Designing a minibinder against Lentilactobacillus acetyl-CoA carboxylase

An exposed stretch of β-sheet poses an awkward chemical problem. Its backbone offers hydrogen bonds only in fixed directions, its greasy side chains lie among polar and charged ones, and any polar group that a binder covers must be compensated for the water it loses. Such a site, on acetyl-CoA carboxylase from Lentilactobacillus, was the target here for a minibinder of 79 residues. Every structure and binding change described was predicted by computation, and none was observed in an experiment.

The target sequence was: MTDSKYEAKLIANKIGPLFKNLRGDRYQIQIVNDNQAKEYTFFFMRQPKNGSMLISPIYQIKEYNLENLEAVLDELNHYYQFTKLYRGFVGELWPSNGNPIQKNKTSEEL

The binder began as: DRLLRLLLRAVLRLARRSGARATYSIGPDGRSATVHITEDGRPFTVHLGDGEQVFEADEPDWLPLPRYWRAVRRVVAAQ

Structure prediction before any mutation:
Amino acid sequence: MTDSKYEAKLIANKIGPLFKNLRGDRYQIQIVNDNQAKEYTFFFMRQPKNGSMLISPIYQIKEYNLENLEAVLDELNHYYQFTKLYRGFVGELWPSNGNPIQKNKTSEEL
Amino acid sequence: DRLLRLLLRAVLRLARRSGARATYSIGPDGRSATVHITEDGRPFTVHLGDGEQVFEADEPDWLPLPRYWRAVRRVVAAQ
């Protein structure tokens, strides 16, 4: 198992207990580029029907480079295809295609 | 619970330094706490306890999640 496949499996295992898959629930993953800690932090976001968003920290990628992040996310998409919210990536580009990771500077204060 | 007390203190201290208002309550068994924070007029909640920390907000896109998570992680890592 490659390192990226292994990390994606660990992330998926942390999501499993939190993903209730209930009608009306909204689910997202927030990924934070933590420049101070040199890591990417994953948060699982669940909004119950008619409720507040619950945000759970689930994983930290320590191999701090965008090639690894992209590979882990590609593998994670085999388990789940949740909407991704990126913070702290303004000006960063995906290595595979050069597309911006984060379009707008709306949540730049980290 | 010593860890809970340290976590609560770290969260409350960060809120005060950020100009926020905070109140808290302790769970019945003394092993959990709920911190209600209003920062820049925006409310959110930090749930502390038994190996898990969860944040709660109506508008999560602006939530000061990285700052508060780092404060919590630093306490956990020191244990």
């Amino acid at each position: 198992m490659t390192d990226s496949k292994y990390e994606a499996k660990l992330i998926a295992n942390k999501i499993g207990p939190l993903f209730k898959n209930l009608r009306g629930d909204r689910y997202q993953i927030q990924i934070v580029n933590d420049n101070q800690a040199k890591e990417y932090t994953f948060f699982f976001m669940r909004q119950p029907k008619n409720g507040s968003m619950l945000i759970s920290p689930i994983y930290q990628i320590k191999e701090y480079n965008l090639e690894n992040l992209e590979a882990v996310l590609d593998e994670l998409n085999h388990y789940y295809q949740f909407t991704k919210l990126y913070r702290g990536f303004v000006g960063e580009l995906w290595p595979s295609n050069g597309n911006p990771i984060q379009k707008n500077k709306t949540s730049e204060e980290l | 619970d010593r860890l809970l007390r340290l976590l609560l203190r770290a969260v409350l201290r960060l809120a005060r330094r950020s100009g926020a208002r905070a109140t808290y309550s302790i769970g019945p068994d003394g092993r959990s706490a709920t911190v209600h924070i209003t920062e820049d007029g925006r409310p959110f909640t930090v749930h502390l306890g038994d190996g898990e920390q969860v944040f709660e907000a109506d508008e999560p896109d602006w939530l000061p999640l990285p700052r508060y998570w780092r404060a919590v992680r630093r306490v956990v890592a020191a244990q």

In the starting model, the binder's fourth strand paired with a target strand, with Phe55 and Ala57 making backbone hydrogen bonds to the target's Ile55 and Met53. In the following loop, binder Pro60 lay against target Met45 and Met53. From the binder's second helix, Leu65 and Trp69 rested on target Phe43, while Arg70 and Arg73 formed salt bridges with target Asp34 and Glu39. All mutations were in the binder, and each mutant was built on the current lead and compared with it.

The first mutant, Gln53→Asp + Arg67→Tyr, was predicted to bind much worse than the starting design. Strand position 53 only grazed target Pro57, whether as glutamine or aspartate. Helix position 67 traded a faint touch on target Leu110 for one on target Gln36. Both mutations made the binder more negative, but these marginal contacts did not explain the loss.

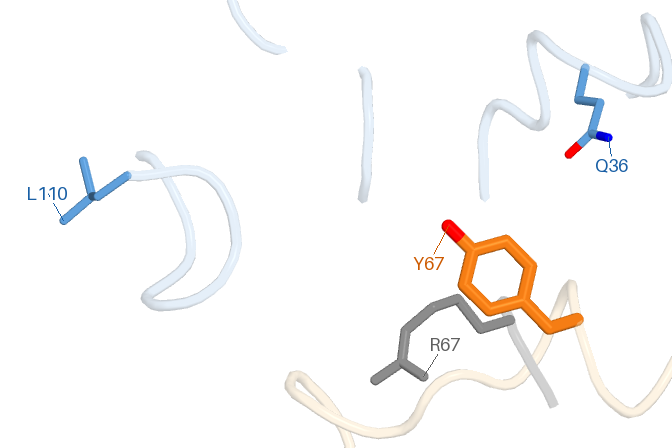
Arg67→Tyr near target Gln36 and Leu110, with the old side chain gray, the new one orange and target residues blue. Only one of the repeated predictions is pictured each time, with dashes for its possible hydrogen bonds; the description keeps to bonds found in a majority of the models.

Leu63→Gln + Pro66→Ala was predicted to boost binding greatly, and this mutant became the current lead. In the second helix, the backbone of Leu63 had hydrogen-bonded to target Arg87; Gln63 bonded instead to target Glu108 and lay against it. Pro66 had covered target Val32 and Leu110, whereas alanine only brushed Val32. Nearby, binder Trp62 settled onto Val32, binder Pro60 left target Met45, and binder Asp61 met Glu108 despite their like charges. Removing a proline restores a backbone NH and may have let the helix seat differently, although neither mutation was tested alone.

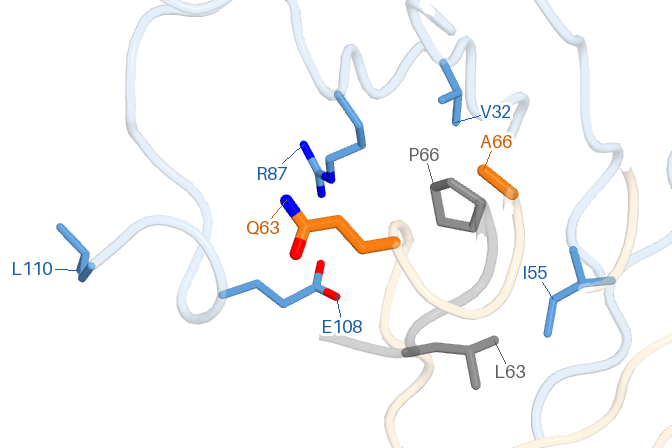
Leu63→Gln + Pro66→Ala, with target Val32, Ile55, Arg87, Glu108 and Leu110.

With Asp40→Arg + Val54→Thr, predicted binding was stronger, and both mutations were carried forward. Loop position 40 had no lasting contact with the target in either form. On the pairing strand, Val54 had skimmed target Leu54, Ile55 and Ser56, while threonine sat firmly against Ser56. Threonine keeps the branched shape that favors strands and adds a hydroxyl suited to a polar neighbor, though the change of charge at position 40 could also have contributed.

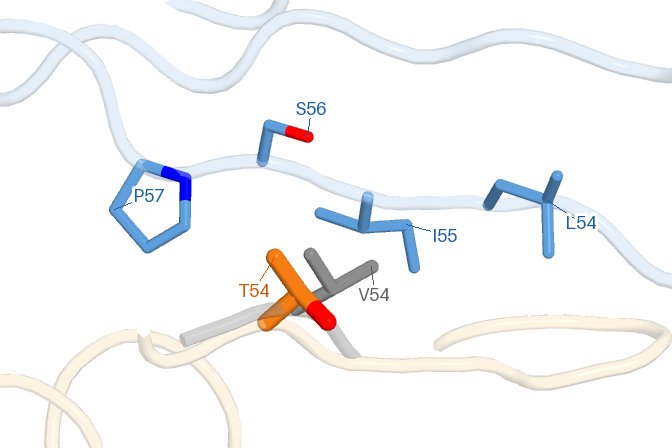
Val54→Thr beside target Leu54, Ile55, Ser56 and Pro57.

Gly27→Ser + Thr54→Leu was predicted to be harmless but no help, so the lead stood. Loop position 27 remained off the interface. Binder Leu54 exchanged threonine's contact with target Ser56 for one with target Pro57 and made a backbone hydrogen bond to target Ile55. The position seemed to accept more than one way of meeting the target strand.

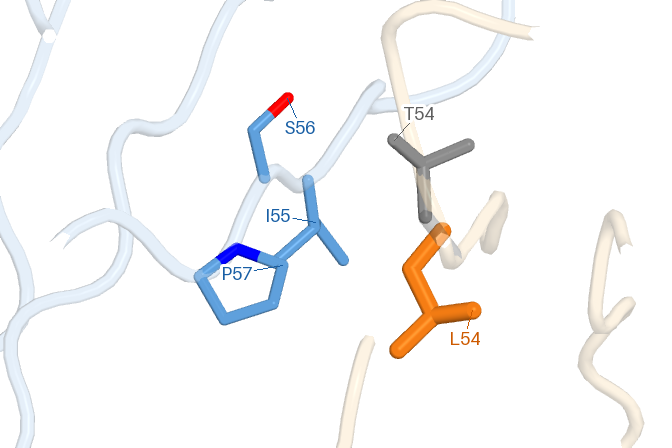
Thr54→Leu beside target Ile55, Ser56 and Pro57.

Ala57→Leu + Leu65→Lys was predicted to impair binding severely. Leu57 kept the backbone bond to target Met53 and reached target Ile55. Lys65 still lay across target Phe43 and Ile55 and added a hydrogen bond to target Gln30. Binder Asp61 even gained a salt bridge to target Arg87, but binder Pro60 came off Ile55. Placing a charge on a hydrophobic patch, or crowding the adjacent loop with a larger residue 57, may have cost more than the new contacts repaid.

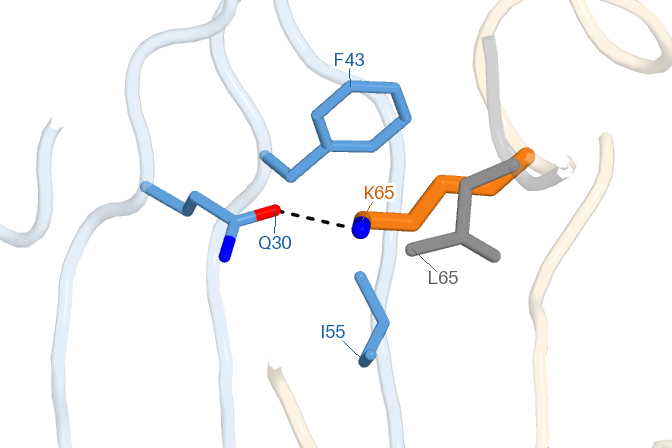
Leu65→Lys, with target Gln30, Phe43 and Ile55.

Predicted binding was also far weaker for Ala66→Gly + Arg70→Lys. Arg70 had stretched along target Asp34, Gln36 and Ala37, with a salt bridge to the aspartate and a hydrogen bond to the glutamine. Lysine, lacking the broad guanidinium group, kept only the salt bridge. Glycine gave up alanine's light touches on target Val32 and Asp34, and its flexibility may have loosened the helix as well.

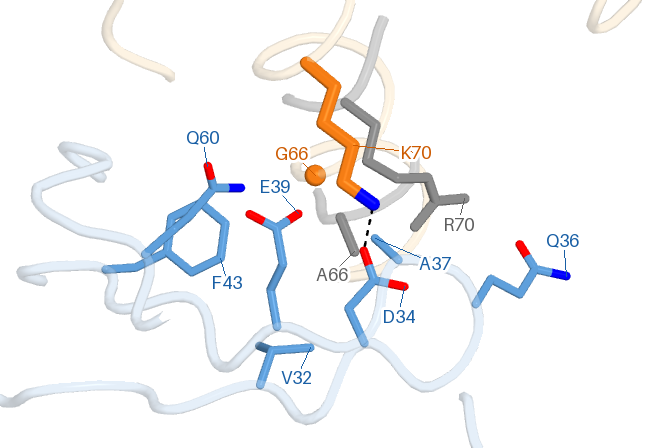
Ala66→Gly + Arg70→Lys among target residues including Val32, Asp34, Gln36, Ala37 and Phe43.

The mutant Ala57→Trp + Leu65→Val was predicted to bind far worse. It could not be placed reliably on the target, so its contacts were unknown. In the lead, Ala57 paired with target Met53 and Leu65 spanned target Phe43 and Ile55. A bulky indole on the strand or a shorter, branched residue in the helix could plausibly have upset that fit.

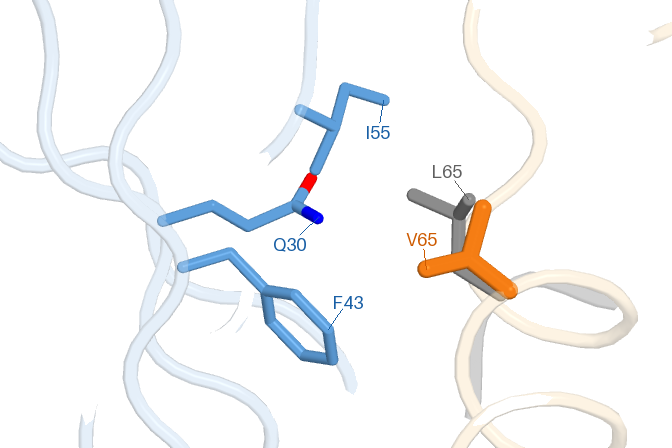
Leu65→Val, with target Gln30, Phe43 and Ile55.

Glu56→Val + Ala57→Arg was predicted to be very harmful. Glu56 had rested against target Ser52 and Leu54, which valine scarcely reached. Arg57 preserved the backbone bond to target Met53 but gained nothing with its long side chain. On either side, binder Thr54, Phe55 and Pro60 lost their packing against target Ser56, Ile55 and Met53, respectively, suggesting that the whole strand sat less snugly.

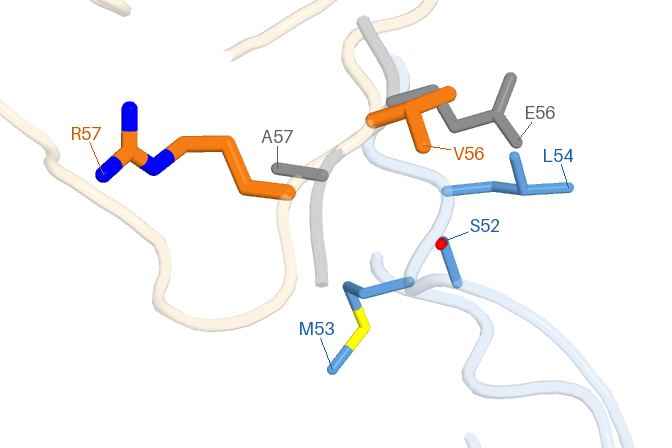
Glu56→Val + Ala57→Arg opposite target Ser52, Met53 and Leu54.

Pro60→Ser + Trp62→Tyr was predicted to diminish binding sharply. The proline ring had nestled against target Met53 and Ile55, whereas serine found no stable partner. At the start of the helix, Trp62 had made a broad contact that included hydrogen bonds to target Thr106 and Glu108. The smaller tyrosine retained only the packing against target Val32, Arg87 and Gly88. Both positions gave up contact, so the blame could not be assigned to one.

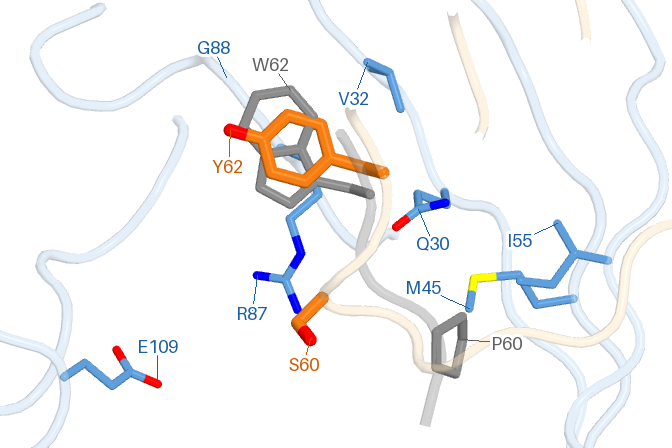
Pro60→Ser + Trp62→Tyr among target residues including Val32, Met45, Ile55, Arg87 and Gly88.

For Ala57→Trp + Gln63→Arg, predicted binding was much weaker. Trp57 held the backbone bond to target Met53 and leaned on target Ile55, but binder Phe55 lost its own packing there, as though displaced. Arg63 stayed against target Glu108, now bonding to that residue's backbone, and extended to target Glu109. An arginine beside acidic residues looked chemically reasonable, which made bulk at position 57 the likelier, though unproven, cause.

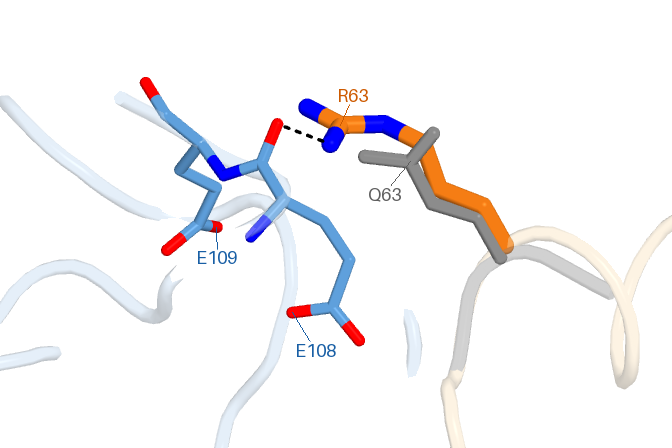
Gln63→Arg beside target Glu108 and Glu109.

Glu56→Arg + Arg73→Pro was predicted to bind much worse, and no trustworthy arrangement of the complex emerged. The lead's Glu56 had lain against target Ser52 and Leu54, and its Arg73 had touched target Gln60 and formed a salt bridge with target Glu39. Proline within a helix breaks the backbone hydrogen bonding, so the damage may have extended to the binder's own fold.

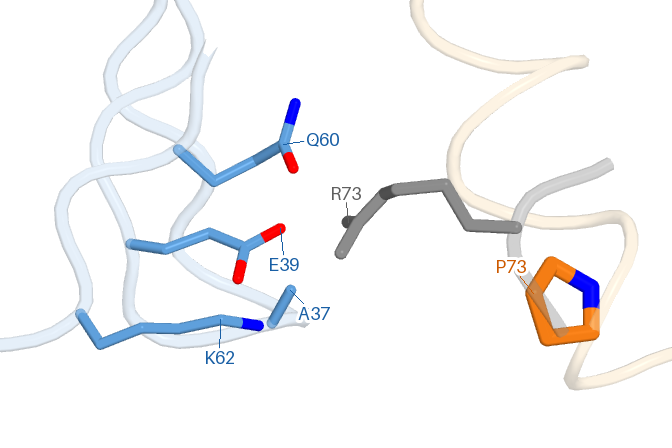
Arg73→Pro, with the mutant laid onto the earlier design's pose, near target Ala37, Glu39, Gln60 and Lys62.

Pro64→Val + Ala71→Val was predicted to improve binding, making this mutant the current lead. Neither valine in the second helix made steady contact with the target; previously, Pro64 had only grazed target Glu108, and Ala71 had been off the interface. The changes appeared elsewhere. Binder Trp62 reached target Met53, and binder Arg42 came against Glu108. Binder Asp61 no longer held its charge close to that glutamate, while binder Trp62 and Gln63 lost their backbone bonds to it. The benefit was presumably indirect, perhaps through a shift in how the helix sat.

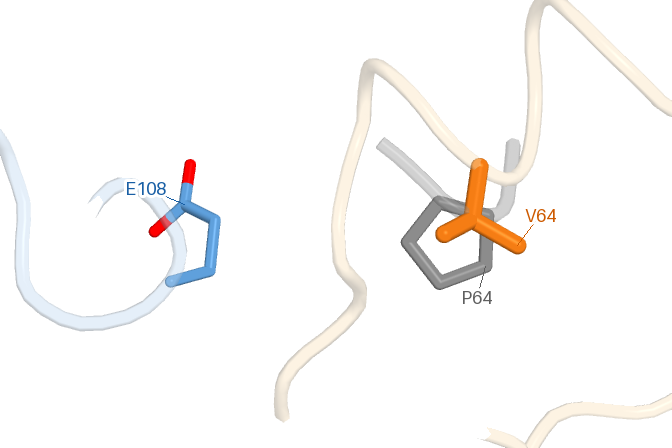
Pro64→Val near target Glu108.

Against this lead, Glu56→Leu + Pro60→Asn was predicted to impair binding greatly. Leu56 kept the contact with target Leu54 but not with target Ser52. Asn60 abandoned proline's place on target Met53 and Ile55 and hovered near target Arg87 and Thr106 to Glu108. As with serine, a more flexible, polar residue seemed unable to hold the loop on that hydrophobic surface.

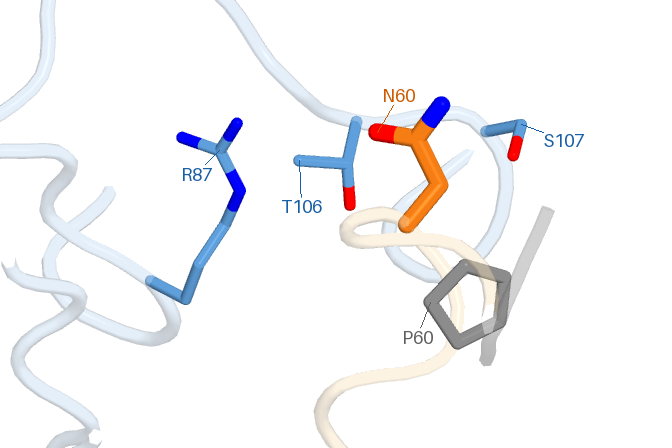
Pro60→Asn, with the old binder laid onto the new pose, near target Arg87, Thr106 and Ser107.

Predicted binding was weaker with Asp58→Ala + Leu65→Met. In the loop, alanine could not replace the aspartate's hydrogen bond to target Ser52. Methionine stayed on target Phe43 but missed target Ile55, where leucine had touched both, and binder Phe55 and Trp62 lost contact with target Phe43 and Met53, respectively. Either the missing bond or the looser hydrophobic fit could have been responsible.

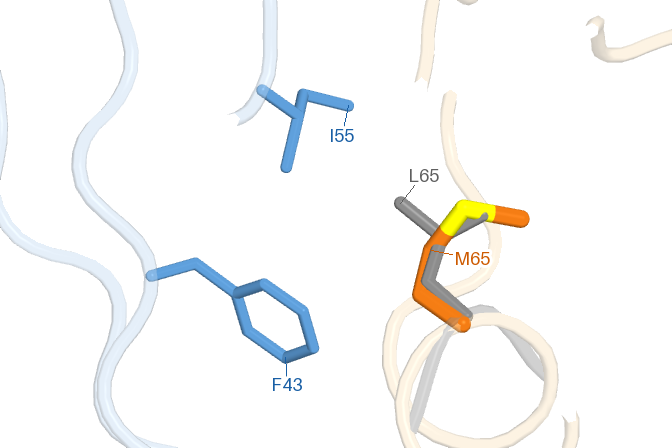
Leu65→Met, with target Phe43 and Ile55.

Glu56→Thr + Arg73→Gln left predicted binding about the same and was not adopted. Thr56 kept target Leu54 while letting go of target Ser52. Gln73 only brushed target Gln60, giving up arginine's salt bridge to target Glu39 but also its unfavorable closeness to target Lys62. Those effects may have offset each other, or new contacts from binder Arg42 to the backbone of target Ser107 and from binder Ala66 to target Thr41 may have compensated.

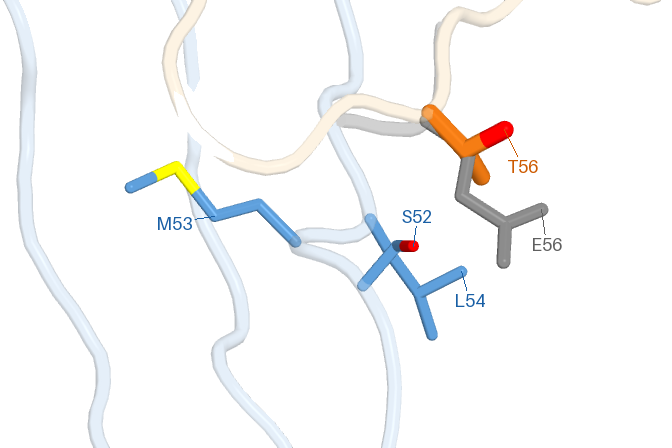
Glu56→Thr opposite target Ser52, Met53 and Leu54.

Phe55→Asp + Pro60→Ala was predicted to be severely harmful, and the mutant had no dependable placement on the target. In the lead, the ring of Phe55 covered target Phe43, Ile55 and Pro57, while Pro60 covered target Met53 and Ile55. A carboxylate would be costly to bury on that surface, and alanine would supply less contact and less rigidity than proline.

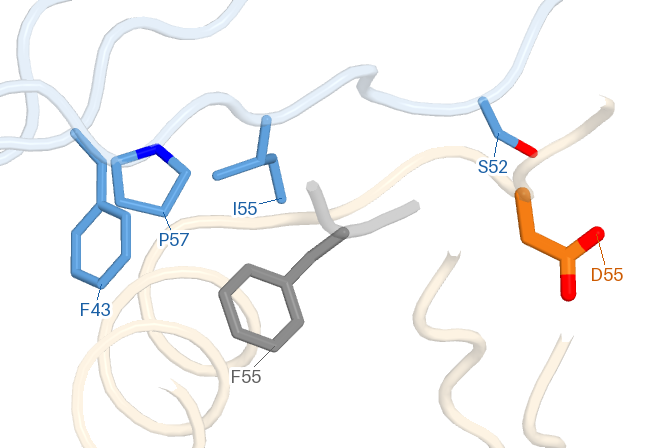
Phe55→Asp, with the mutant laid onto the earlier design's pose, near target Phe43, Ser52, Ile55 and Pro57.

Arg42→Asn + Leu65→Ala was predicted to diminish binding greatly. From the third strand, Arg42 had hydrogen-bonded to target Ser107 and lain along target Glu108; the shorter asparagine engaged neither. Ala65 still touched target Phe43 but fell short of target Ile55, and binder Trp62 left target Met53. Lost reach at either position, or both, offered a likely explanation.

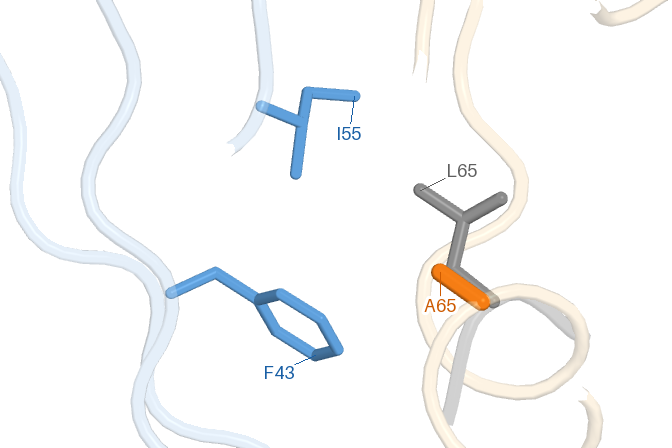
Leu65→Ala, with target Phe43 and Ile55.

The mutant Leu65→Val + Arg73→Asn was predicted to bind worse. Valine, like methionine and alanine, held target Phe43 and lost target Ile55. Asn73 replaced the salt bridge to target Glu39 with a hydrogen bond to target Gln60. Because an earlier mutant had shed that bridge with no net predicted cost, suspicion fell mainly on position 65.

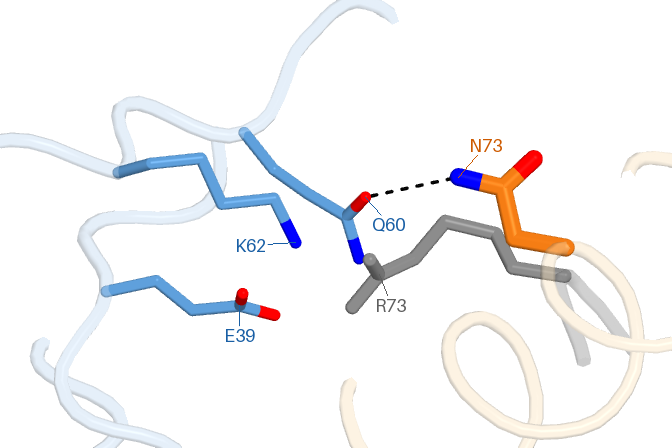
Arg73→Asn near target Glu39, Gln60 and Lys62.

The best design overall therefore carried Asp40→Arg + Val54→Thr + Leu63→Gln + Pro64→Val + Pro66→Ala + Ala71→Val. It was predicted to bind far better than the starting design, and its interface was modelled with confidence.

Its sequence was: DRLLRLLLRAVLRLARRSGARATYSIGPDGRSATVHITERGRPFTVHLGDGEQTFEADEPDWQVLARYWRVVRRVVAAQ

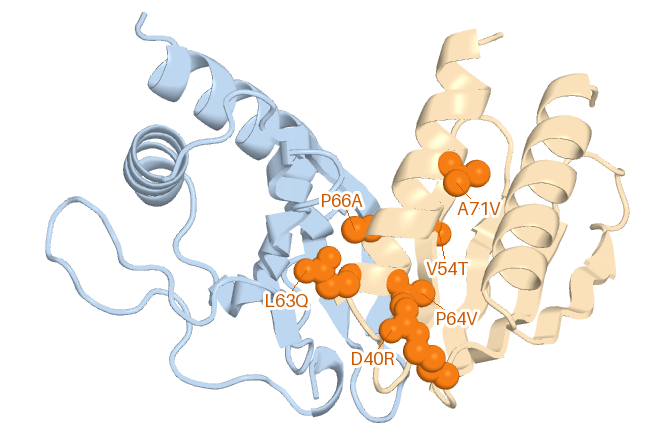
The whole final complex, with the target pale blue, the binder pale orange and side chains that differ from the start as orange spheres.

Since the mutations came in pairs, lessons about single positions remained inferences. The predictions favored a binder strand paired with target Met53 and Ile55, and closely fitted hydrophobic side chains over those residues and target Phe43. On the binder, that meant an aromatic ring at 55, proline at 60, tryptophan at 62 and leucine at 65, with a small alanine at 57. Around this center, they favored long arginines at 42 and 70, reaching target Ser107 and Asp34, an aspartate at 58 for target Ser52, and a helix with glutamine at 63, alanine at 66 and valines at 64 and 71. Binder positions 54, 56 and 73 allowed some variation. The predictions went against designs with bulk at 57, charge at 55 or 65, a polar residue at 60, a side chain at 65 that missed target Ile55, or a new glycine or proline within the helix.